The target is a gene transfer agent family protein from Paracoccaceae.

Target sequence: MANKIKGDVTLTHGGRTYTLRLDMNALADFEGSTGRNALEVFAAERMSITDMRALLHAGLQSRHEGLTLREAGEILQSNMGALGEAIVAAFPEADAGNGAPAEKARR

The starting binder is an 80-residue minibinder with three helices: SDEFFVLAIRLLLGMARFFLDRYRESGDEEDKRRAEQFAEAAENEIERLKERLGIDDEEIREKVRKMAKRLRDIMERVEE

The two are predicted to dock like this:
Amino acid sequence: MANKIKGDVTLTHGGRTYTLRLDMNALADFEGSTGRNALEVFAAERMSITDMRALLHAGLQSRHEGLTLREAGEILQSNMGALGEAIVAAFPEADAGNGAPAEKARR
Amino acid sequence: SDEFFVLAIRLLLGMARFFLDRYRESGDEEDKRRAEQFAEAAENEIERLKERLGIDDEEIREKVRKMAKRLRDIMERVEE
């Protein structure tokens, strides 16, 4: 189905399609799996591969329950860009050139 | 929430720095393109956040200042 849901990013690995979503549930899953506070972890100047893998793993759980951390690491190696795209997709759409408020969609 | 946006911008800056560092090691132009892509995305979101901040948002304004400094450093180094 080519139905694009706001905030979702589609990625492929090994002939399979995955849906990645970085929302508050994904962030909670990240903190639960790592035992670390996300705001503090990502205040650092550089992201580690370990943190990127944990974040990707968390973002895949809503649609791919049971996908392992090892599998997320395999997916990450060929989908680093998609992780960045999912972060971009987490923001509300830009409303450039429009004076009318689209505030209802910000939540 | 504003905290979510701060986190997301920090992630974009982290992604930009990751691709910048890799570009400097590999010379792979795709890594440079990705660094530029995510730095520009961070820049756009920093500006949007700044437009929402009022006089009472001192803590978030300080975080925005620090993120803007990180962004400038990344963009300068990408152009080197």
């Amino acid at each position: 189905m080519a139905n694009k849901i706001k905030g979702d990013v589609t990625l492929t690995h090994g002939g399979r399609t995955y849906t990645l979503r970085l929302d508050m549930n994904a962030l909670a899953d990240f903190e639960g799996s790592t035992g670390r506070n996300a705001l503090e972890v990502f205040a650092a100047e550089r992201m580690s591969i370990t943190d990127m893998r944990a974040l990707l793993h968390a973002g895949l759980q809503s649609r791919h329950e049971g996908l392992t951390l090892r599998e997320a690491g395999e997916i990450l190696q060929s989908n680093m860009g998609a992780l960045g795209e999912a972060i971009v997709a987490a923001f509300p759409e830009a409303d450039a050139g429009n004076g009318a408020p689209a505030e209802k969609a910000r939540r | 929430s504003d905290e979510f946006f701060v986190l997301a911008i920090r992630l974009l800056l982290g992604m930009a720095r990751f691709f910048l560092d890799r570009y400097r090691e590999s010379g792979d132009e795709e890594d440079k393109r990705r660094a530029e892509q995510f730095a520009e995305a961070a820049e756009n979101e920093i500006e949007r956040l700044k437009e929402r901040l009022g006089i009472d948002d001192e803590e978030i304004r300080e975080k925005v200042r620090k993120m803007a400094k990180r962004l400038r450093d990344i963009m300068e180094r990408v152009e080197e």

The target's site is largely helical and hydrophobic, taking in Leu27, Leu39, Phe42, Met52, Ile87 and Val88, while loops supply Phe91 and the charged Glu45 and Arg46. All structures and binding changes here come from computation, not from observation. Each variant is compared with the reference, the best design so far, which is initially the starting binder.

Binder Asp21, in the first helix, forms a salt bridge with target Arg46. Say we change Asp21 to Gly: gain, loss, or no real change in binding?

Prediction: A large loss. The binder no longer settles into a reliable pose. Glycine removes the charge pair and tends to loosen helices, and either effect could be responsible.

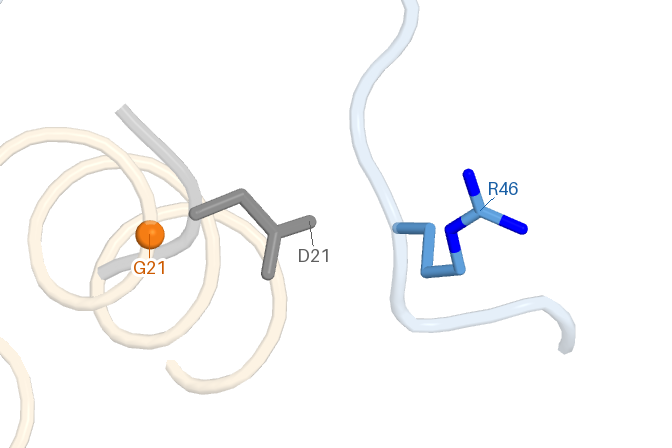
Asp21 to Gly beside target Arg46, with the old side chain in gray, the new residue in orange and the target in blue. Each close-up shows one of several predicted models, with close polar atoms joined by dashes; a bond that most other predictions lack is treated as absent in the text.

From the second helix, binder Phe38 rests against target Gly84 and Val88. Does Phe38 to Ser help or hurt?

Prediction: It hurts badly, and no convincing bound arrangement emerges. A small polar serine probably cannot cover the surface that the ring buries.

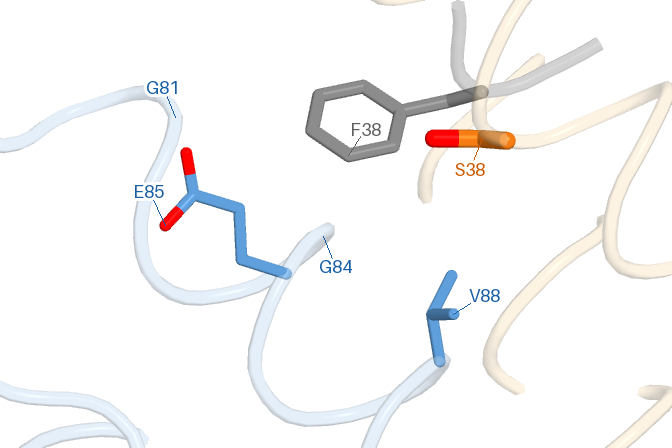
Phe38 to Ser, with target Gly81, Gly84, Glu85 and Val88.

Binder Phe5 touches target Phe91 and Pro92, binder Phe18 meets target Met52 and Met80, and binder Phe38 covers target Gly84 and Val88. Binder Arg70 hydrogen-bonds to the target backbone at Ala44 and Glu45. How do Phe5 to Tyr, Phe18 to Val, Phe38 to Leu and Arg70 to Leu together affect recognition?

Prediction: Recognition suffers greatly, and the binder's placement becomes uncertain. Losing two rings and the arginine's hydrogen bonding is a plausible cause, though no single edit can be blamed.

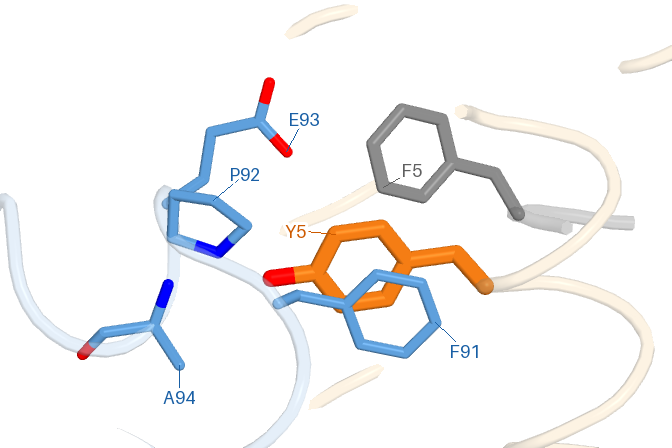
Phe5 to Tyr, with target Phe91, Pro92, Glu93 and Ala94.

Binder Leu12, in the first helix, nestles among target Ile87, Val88 and Phe91. If we introduce Leu12 to Val, should we expect improvement?

Prediction: No, expect a decline. Valine keeps the same partners, so the contacts alone do not explain it. Its shorter, branched side chain may fit less snugly or suit the helix less well.

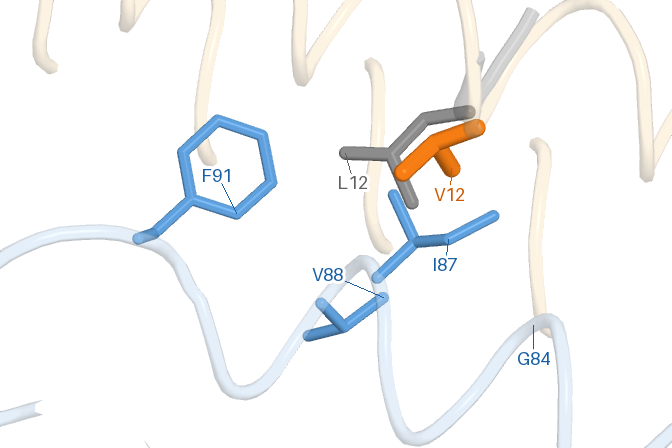
Leu12 to Val, with target Ile87, Val88 and Phe91.

Binder Arg48, in the second helix, donates a hydrogen bond to the backbone of target Pro92. Suppose we change Arg48 to Leu: gain, loss, or no real change?

Prediction: A large loss. Leucine touches target Ala94 but cannot make that bond, and other contacts slip, including binder Phe38 on target Val88. The position seems to prefer a long polar side chain.

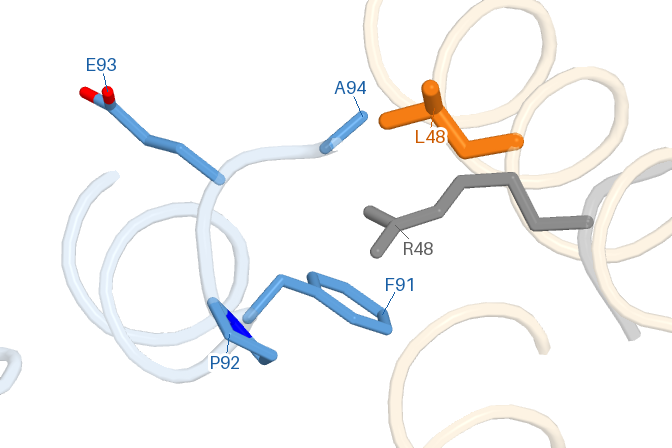
Arg48 to Leu, with the target loop from Phe91 to Ala94.

Binder Leu11, in the first helix, lies against target Phe42, Met47, Leu55 and Ile87. Does Leu11 to Ala help or hurt?

Prediction: It helps, and this variant becomes the reference. The pose shifts, with alanine still touching target Phe42 and Ile87. Backbone hydrogen bonds now join binder Ala11 to target Phe42 and binder Gly14 to target Met47. The smaller side chain probably lets the helix sit closer.

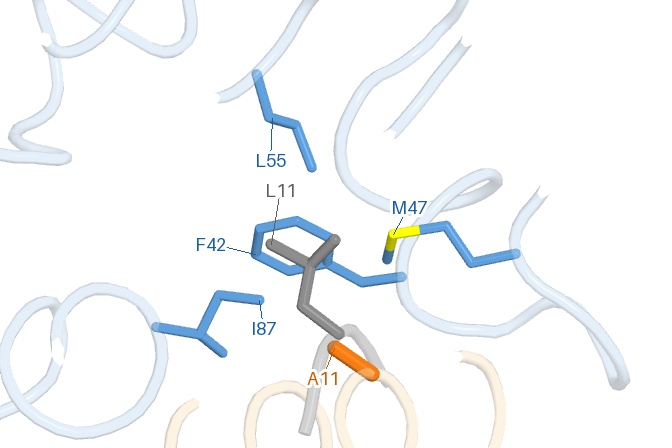
Leu11 to Ala, with target Phe42, Met47, Leu55 and Ile87.

In this reference, binder Arg10 leans on target Ala43. What does Arg10 to Ser do to recognition?

Prediction: Recognition improves, so the edit joins Ala11 in the reference. Serine hydrogen-bonds to the target backbone at Phe42 and Ala43, and binder Leu7 gains contact with the latter. A short hydroxyl-bearing side chain appears well suited to such close quarters.

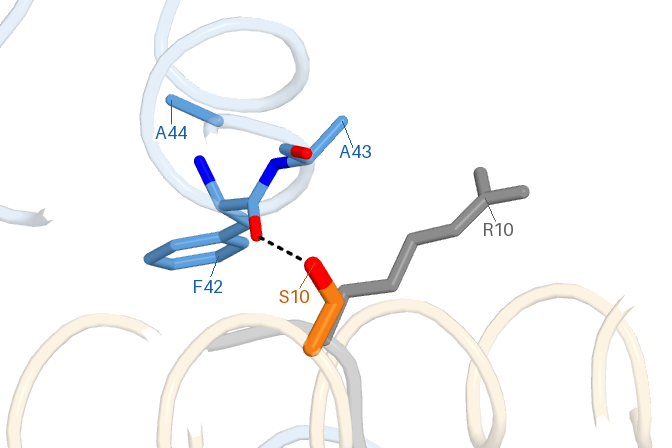
Arg10 to Ser, with target Phe42, Ala43 and Ala44.

Binder Arg17, in the first helix, forms a salt bridge with target Glu45 and lies along target Arg46. Should we expect Arg17 to Ser to improve the binder?

Prediction: No, expect a steep decline. Serine still touches target Arg46, but the salt bridge is gone, which suggests that charge pairing matters at this loop.

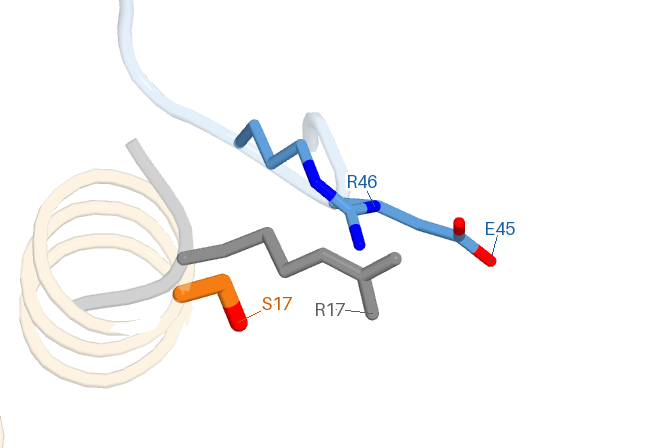
Arg17 to Ser, with target Glu45 and Arg46.

Binder Arg48 has no lasting target contact in the current reference. Say we change Arg48 to Lys: gain, loss, or no real change?

Prediction: No real change, and the reference keeps arginine. Lysine finds no stable partner either. It preserves the positive charge and flexibility, which may be why it is tolerated.

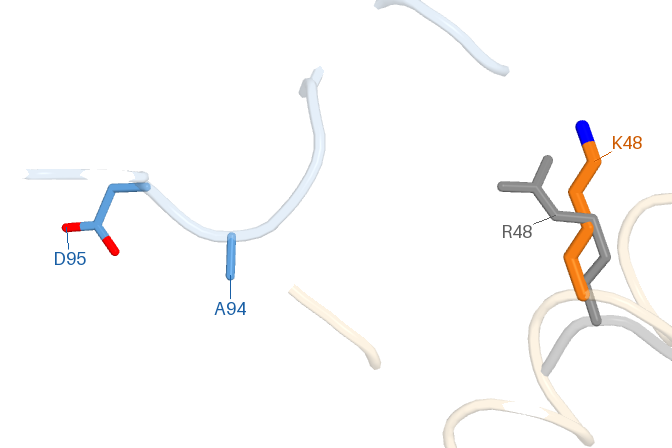
Arg48 to Lys, with target Ala94 and Asp95.

The binder's own Glu45, in the second helix, only grazes target Val88. Does Glu45 to His help or hurt?

Prediction: It hurts considerably. Histidine meets target Phe91, the binder shifts, and its Ser10 loses the hydrogen bond to target Phe42. The new contact may come at the cost of a better overall fit.

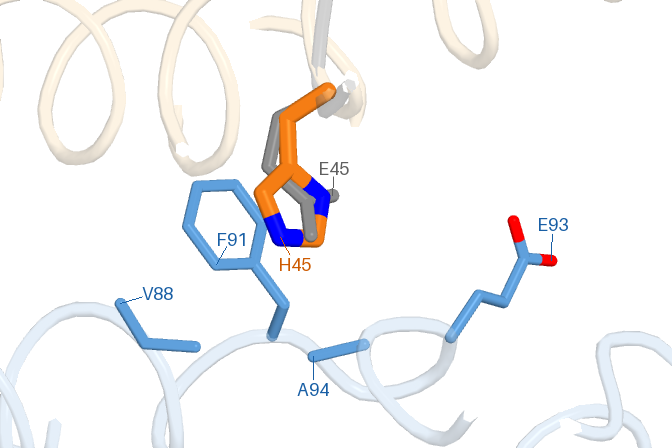
Binder Glu45 to His near target Val88 and Phe91, with the old binder laid onto the new pose.

Binder Leu7 touches target Leu39, Phe42 and Ala43, and binder Met15 touches target Met47, Met52 and Leu83. In the binder's second helix, Arg48 and Glu51 lack steady target partners. How is recognition affected by combining Leu7 to Ile, Met15 to Leu, Arg48 to Lys and Glu51 to Arg?

Prediction: Recognition improves, and all four edits enter the reference. In a shifted pose, binder Ile7 contacts target Leu27, Ala38, Leu39 and Phe42, while binder Leu15 keeps only target Met52. The lysine brushes target Pro92 and Glu93, and the new arginine stays free. Binder Phe4 gains target Asp23, Met24 and Leu27, though binder Ser10 and Ala11 lose their hydrogen bonds to target Phe42. Better packing near the start of the first helix may explain the gain, but the credit cannot be divided.

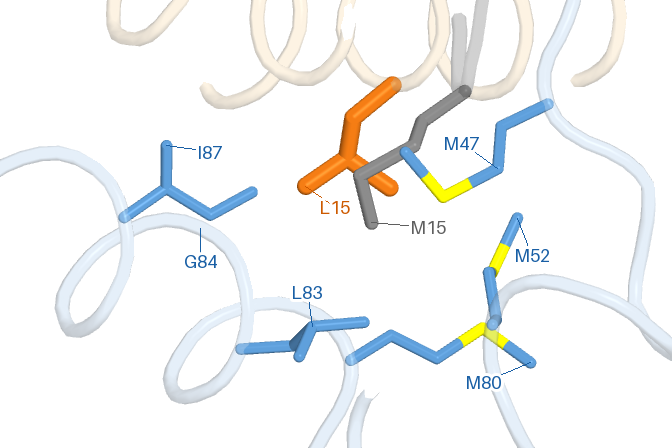
Met15 to Leu, with target Met47, Met52, Met80 and Leu83.

Binder Leu12 now sits against target Ile87 and Val88. If we introduce Leu12 to Phe, should the binder improve?

Prediction: No, expect a sharp decline. The ring keeps only target Val88, the pose moves, and binder Phe4 loses target Asp23, Leu27 and Ala90. Since valine also falls short, this spot seems to need leucine's size and shape.

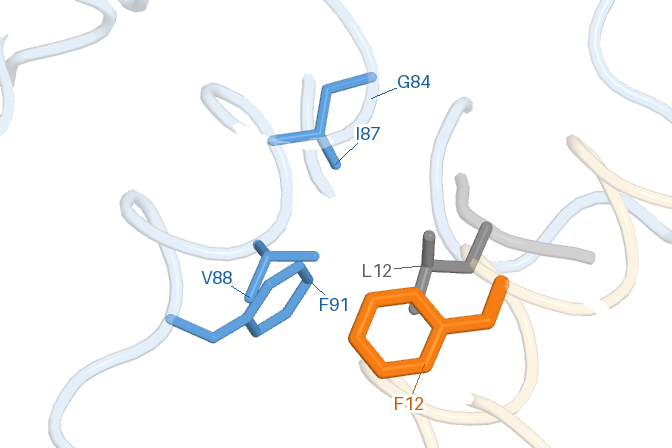
Leu12 to Phe, with target Gly84, Ile87, Val88 and Phe91.

Binder Ala8, in the first helix, touches target Phe91. Suppose we change Ala8 to Ile: gain, loss, or no real change?

Prediction: No real change, so alanine stays. Isoleucine adds a contact with target Ala90 while binder Phe4 loses its own, and the two may roughly cancel.

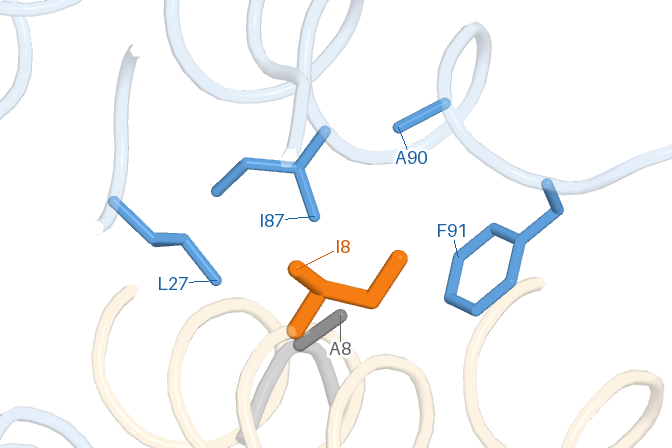
Ala8 to Ile, with target Leu27, Ile87, Ala90 and Phe91.

Near the binder's N-terminus, Phe5 lies against target Phe91 and Pro92. Does Phe5 to Asp help or hurt?

Prediction: It hurts. Aspartate keeps target Phe91 but loses Pro92, and a carboxylate is probably a poor substitute for a ring on this nonpolar patch.

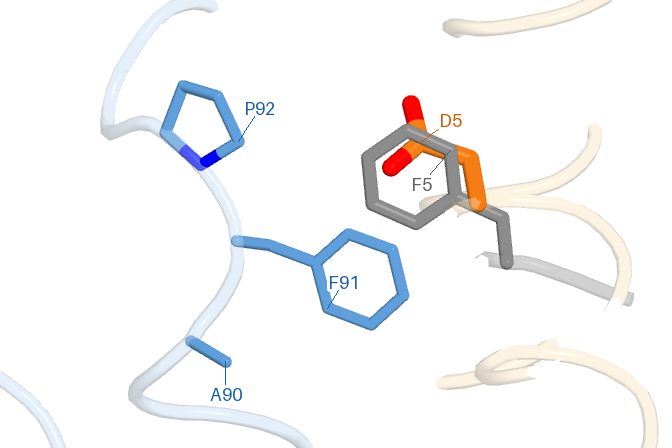
Phe5 to Asp, with target Ala90, Phe91 and Pro92.

Binder Gly14, midway along the first helix, shares a backbone hydrogen bond with target Met47. What is the effect of Gly14 to Tyr on recognition?

Prediction: Recognition suffers. Tyrosine reaches target Met47, Ser48, Ile49 and Met52, but the backbone bond disappears and the binder moves. Its bulk likely prevents the close approach that glycine allows.

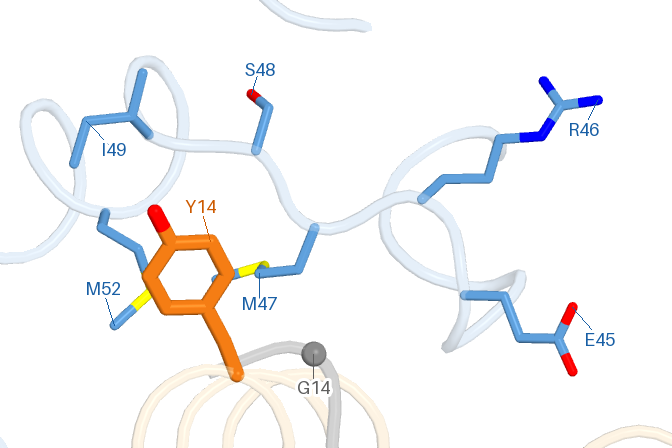
Gly14 to Tyr, with target Met47, Ser48, Ile49 and Met52.

Next door, binder Leu15 contacts only target Met52. Should we expect improvement from Leu15 to Tyr?

Prediction: No, expect a decline. Tyrosine touches target Met47, Met52, Leu83 and Gly84 and hydrogen-bonds to the target backbone at Met80 and Gly84. However, binder Arg34 loses its salt bridge with target Glu85. That loss, or crowding by the ring, may outweigh the added contacts.

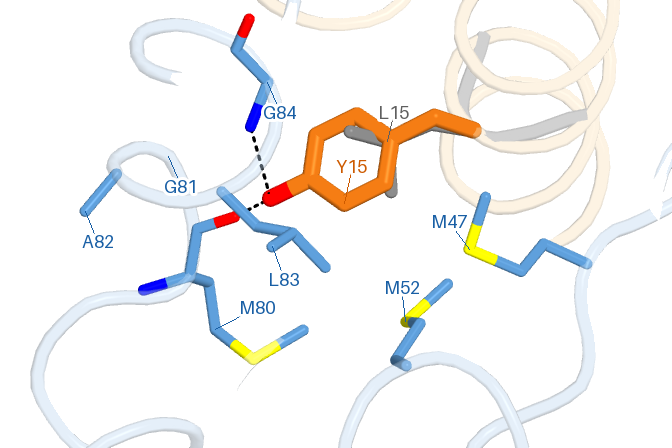
Leu15 to Tyr, with target Met47, Met52, Met80, Leu83 and Gly84.

Binder Phe5, Ala8 and Glu45 all touch target Phe91, with the first also meeting target Pro92, while binder Leu13 skims target Glu45. Say we combine Phe5 to Tyr, Ala8 to Thr, Leu13 to Met and Glu45 to Ser in the binder: gain, loss, or no real change?

Prediction: A large loss. Tyrosine and serine keep their predecessors' partners, threonine only brushes target Ile87 and Phe91, and methionine makes no lasting contact. Hydroxyl groups around target Phe91 may be unfavorable, but the edits cannot be judged separately.

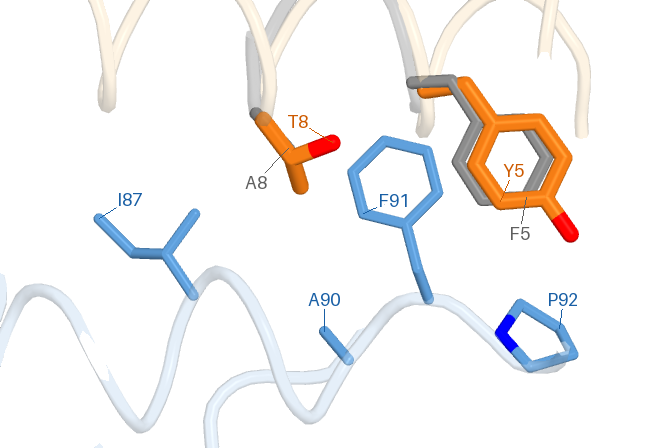
Phe5 to Tyr and Ala8 to Thr, with target Ile87, Ala90, Phe91 and Pro92.

The best design overall carries Leu7 to Ile, Arg10 to Ser, Leu11 to Ala, Met15 to Leu, Arg48 to Lys and Glu51 to Arg. It is predicted to be far better than the start, with a confidently modelled interface.

Final sequence: SDEFFVIAISALLGLARFFLDRYRESGDEEDKRRAEQFAEAAENEIEKLKRRLGIDDEEIREKVRKMAKRLRDIMERVEE

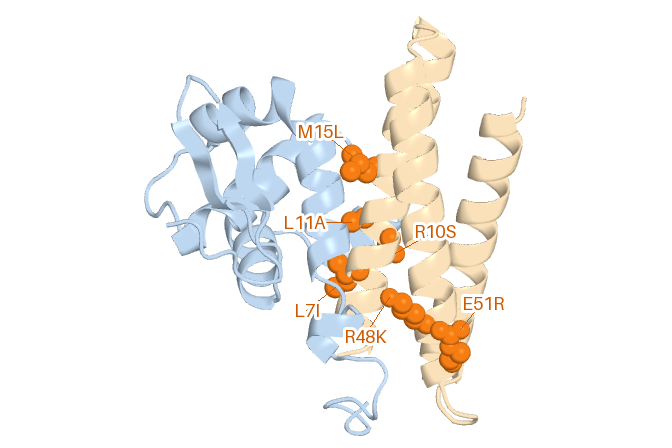
The whole final complex, with the target in pale blue, the binder in pale orange and the side chains that differ from the start as orange spheres.

For this target, the predictions favor a binder whose first helix lies close to the surface. That calls for small residues at binder positions 10, 11 and 14, here serine, alanine and glycine, opposite target Phe42 and Met47. Hydrophobic side chains flank them: binder Phe4 and Ile7 near target Leu27, binder Phe5 on target Phe91, binder Leu12 on target Ile87 and Val88, and binder Leu15 and Phe18 on target Met52. From the second helix, the ring of binder Phe38 covers target Gly84 and Val88.

The predictions also favor matched charges, with binder Arg17 and Asp21 paired to target Glu45 and Arg46, and a long basic residue at binder position 48. They argue against breaking those salt bridges, swapping the binder's rings at 5 or 38 for small polar residues, resizing its Leu12, or placing rings at its positions 14, 15 and 45, even where doing so adds contacts.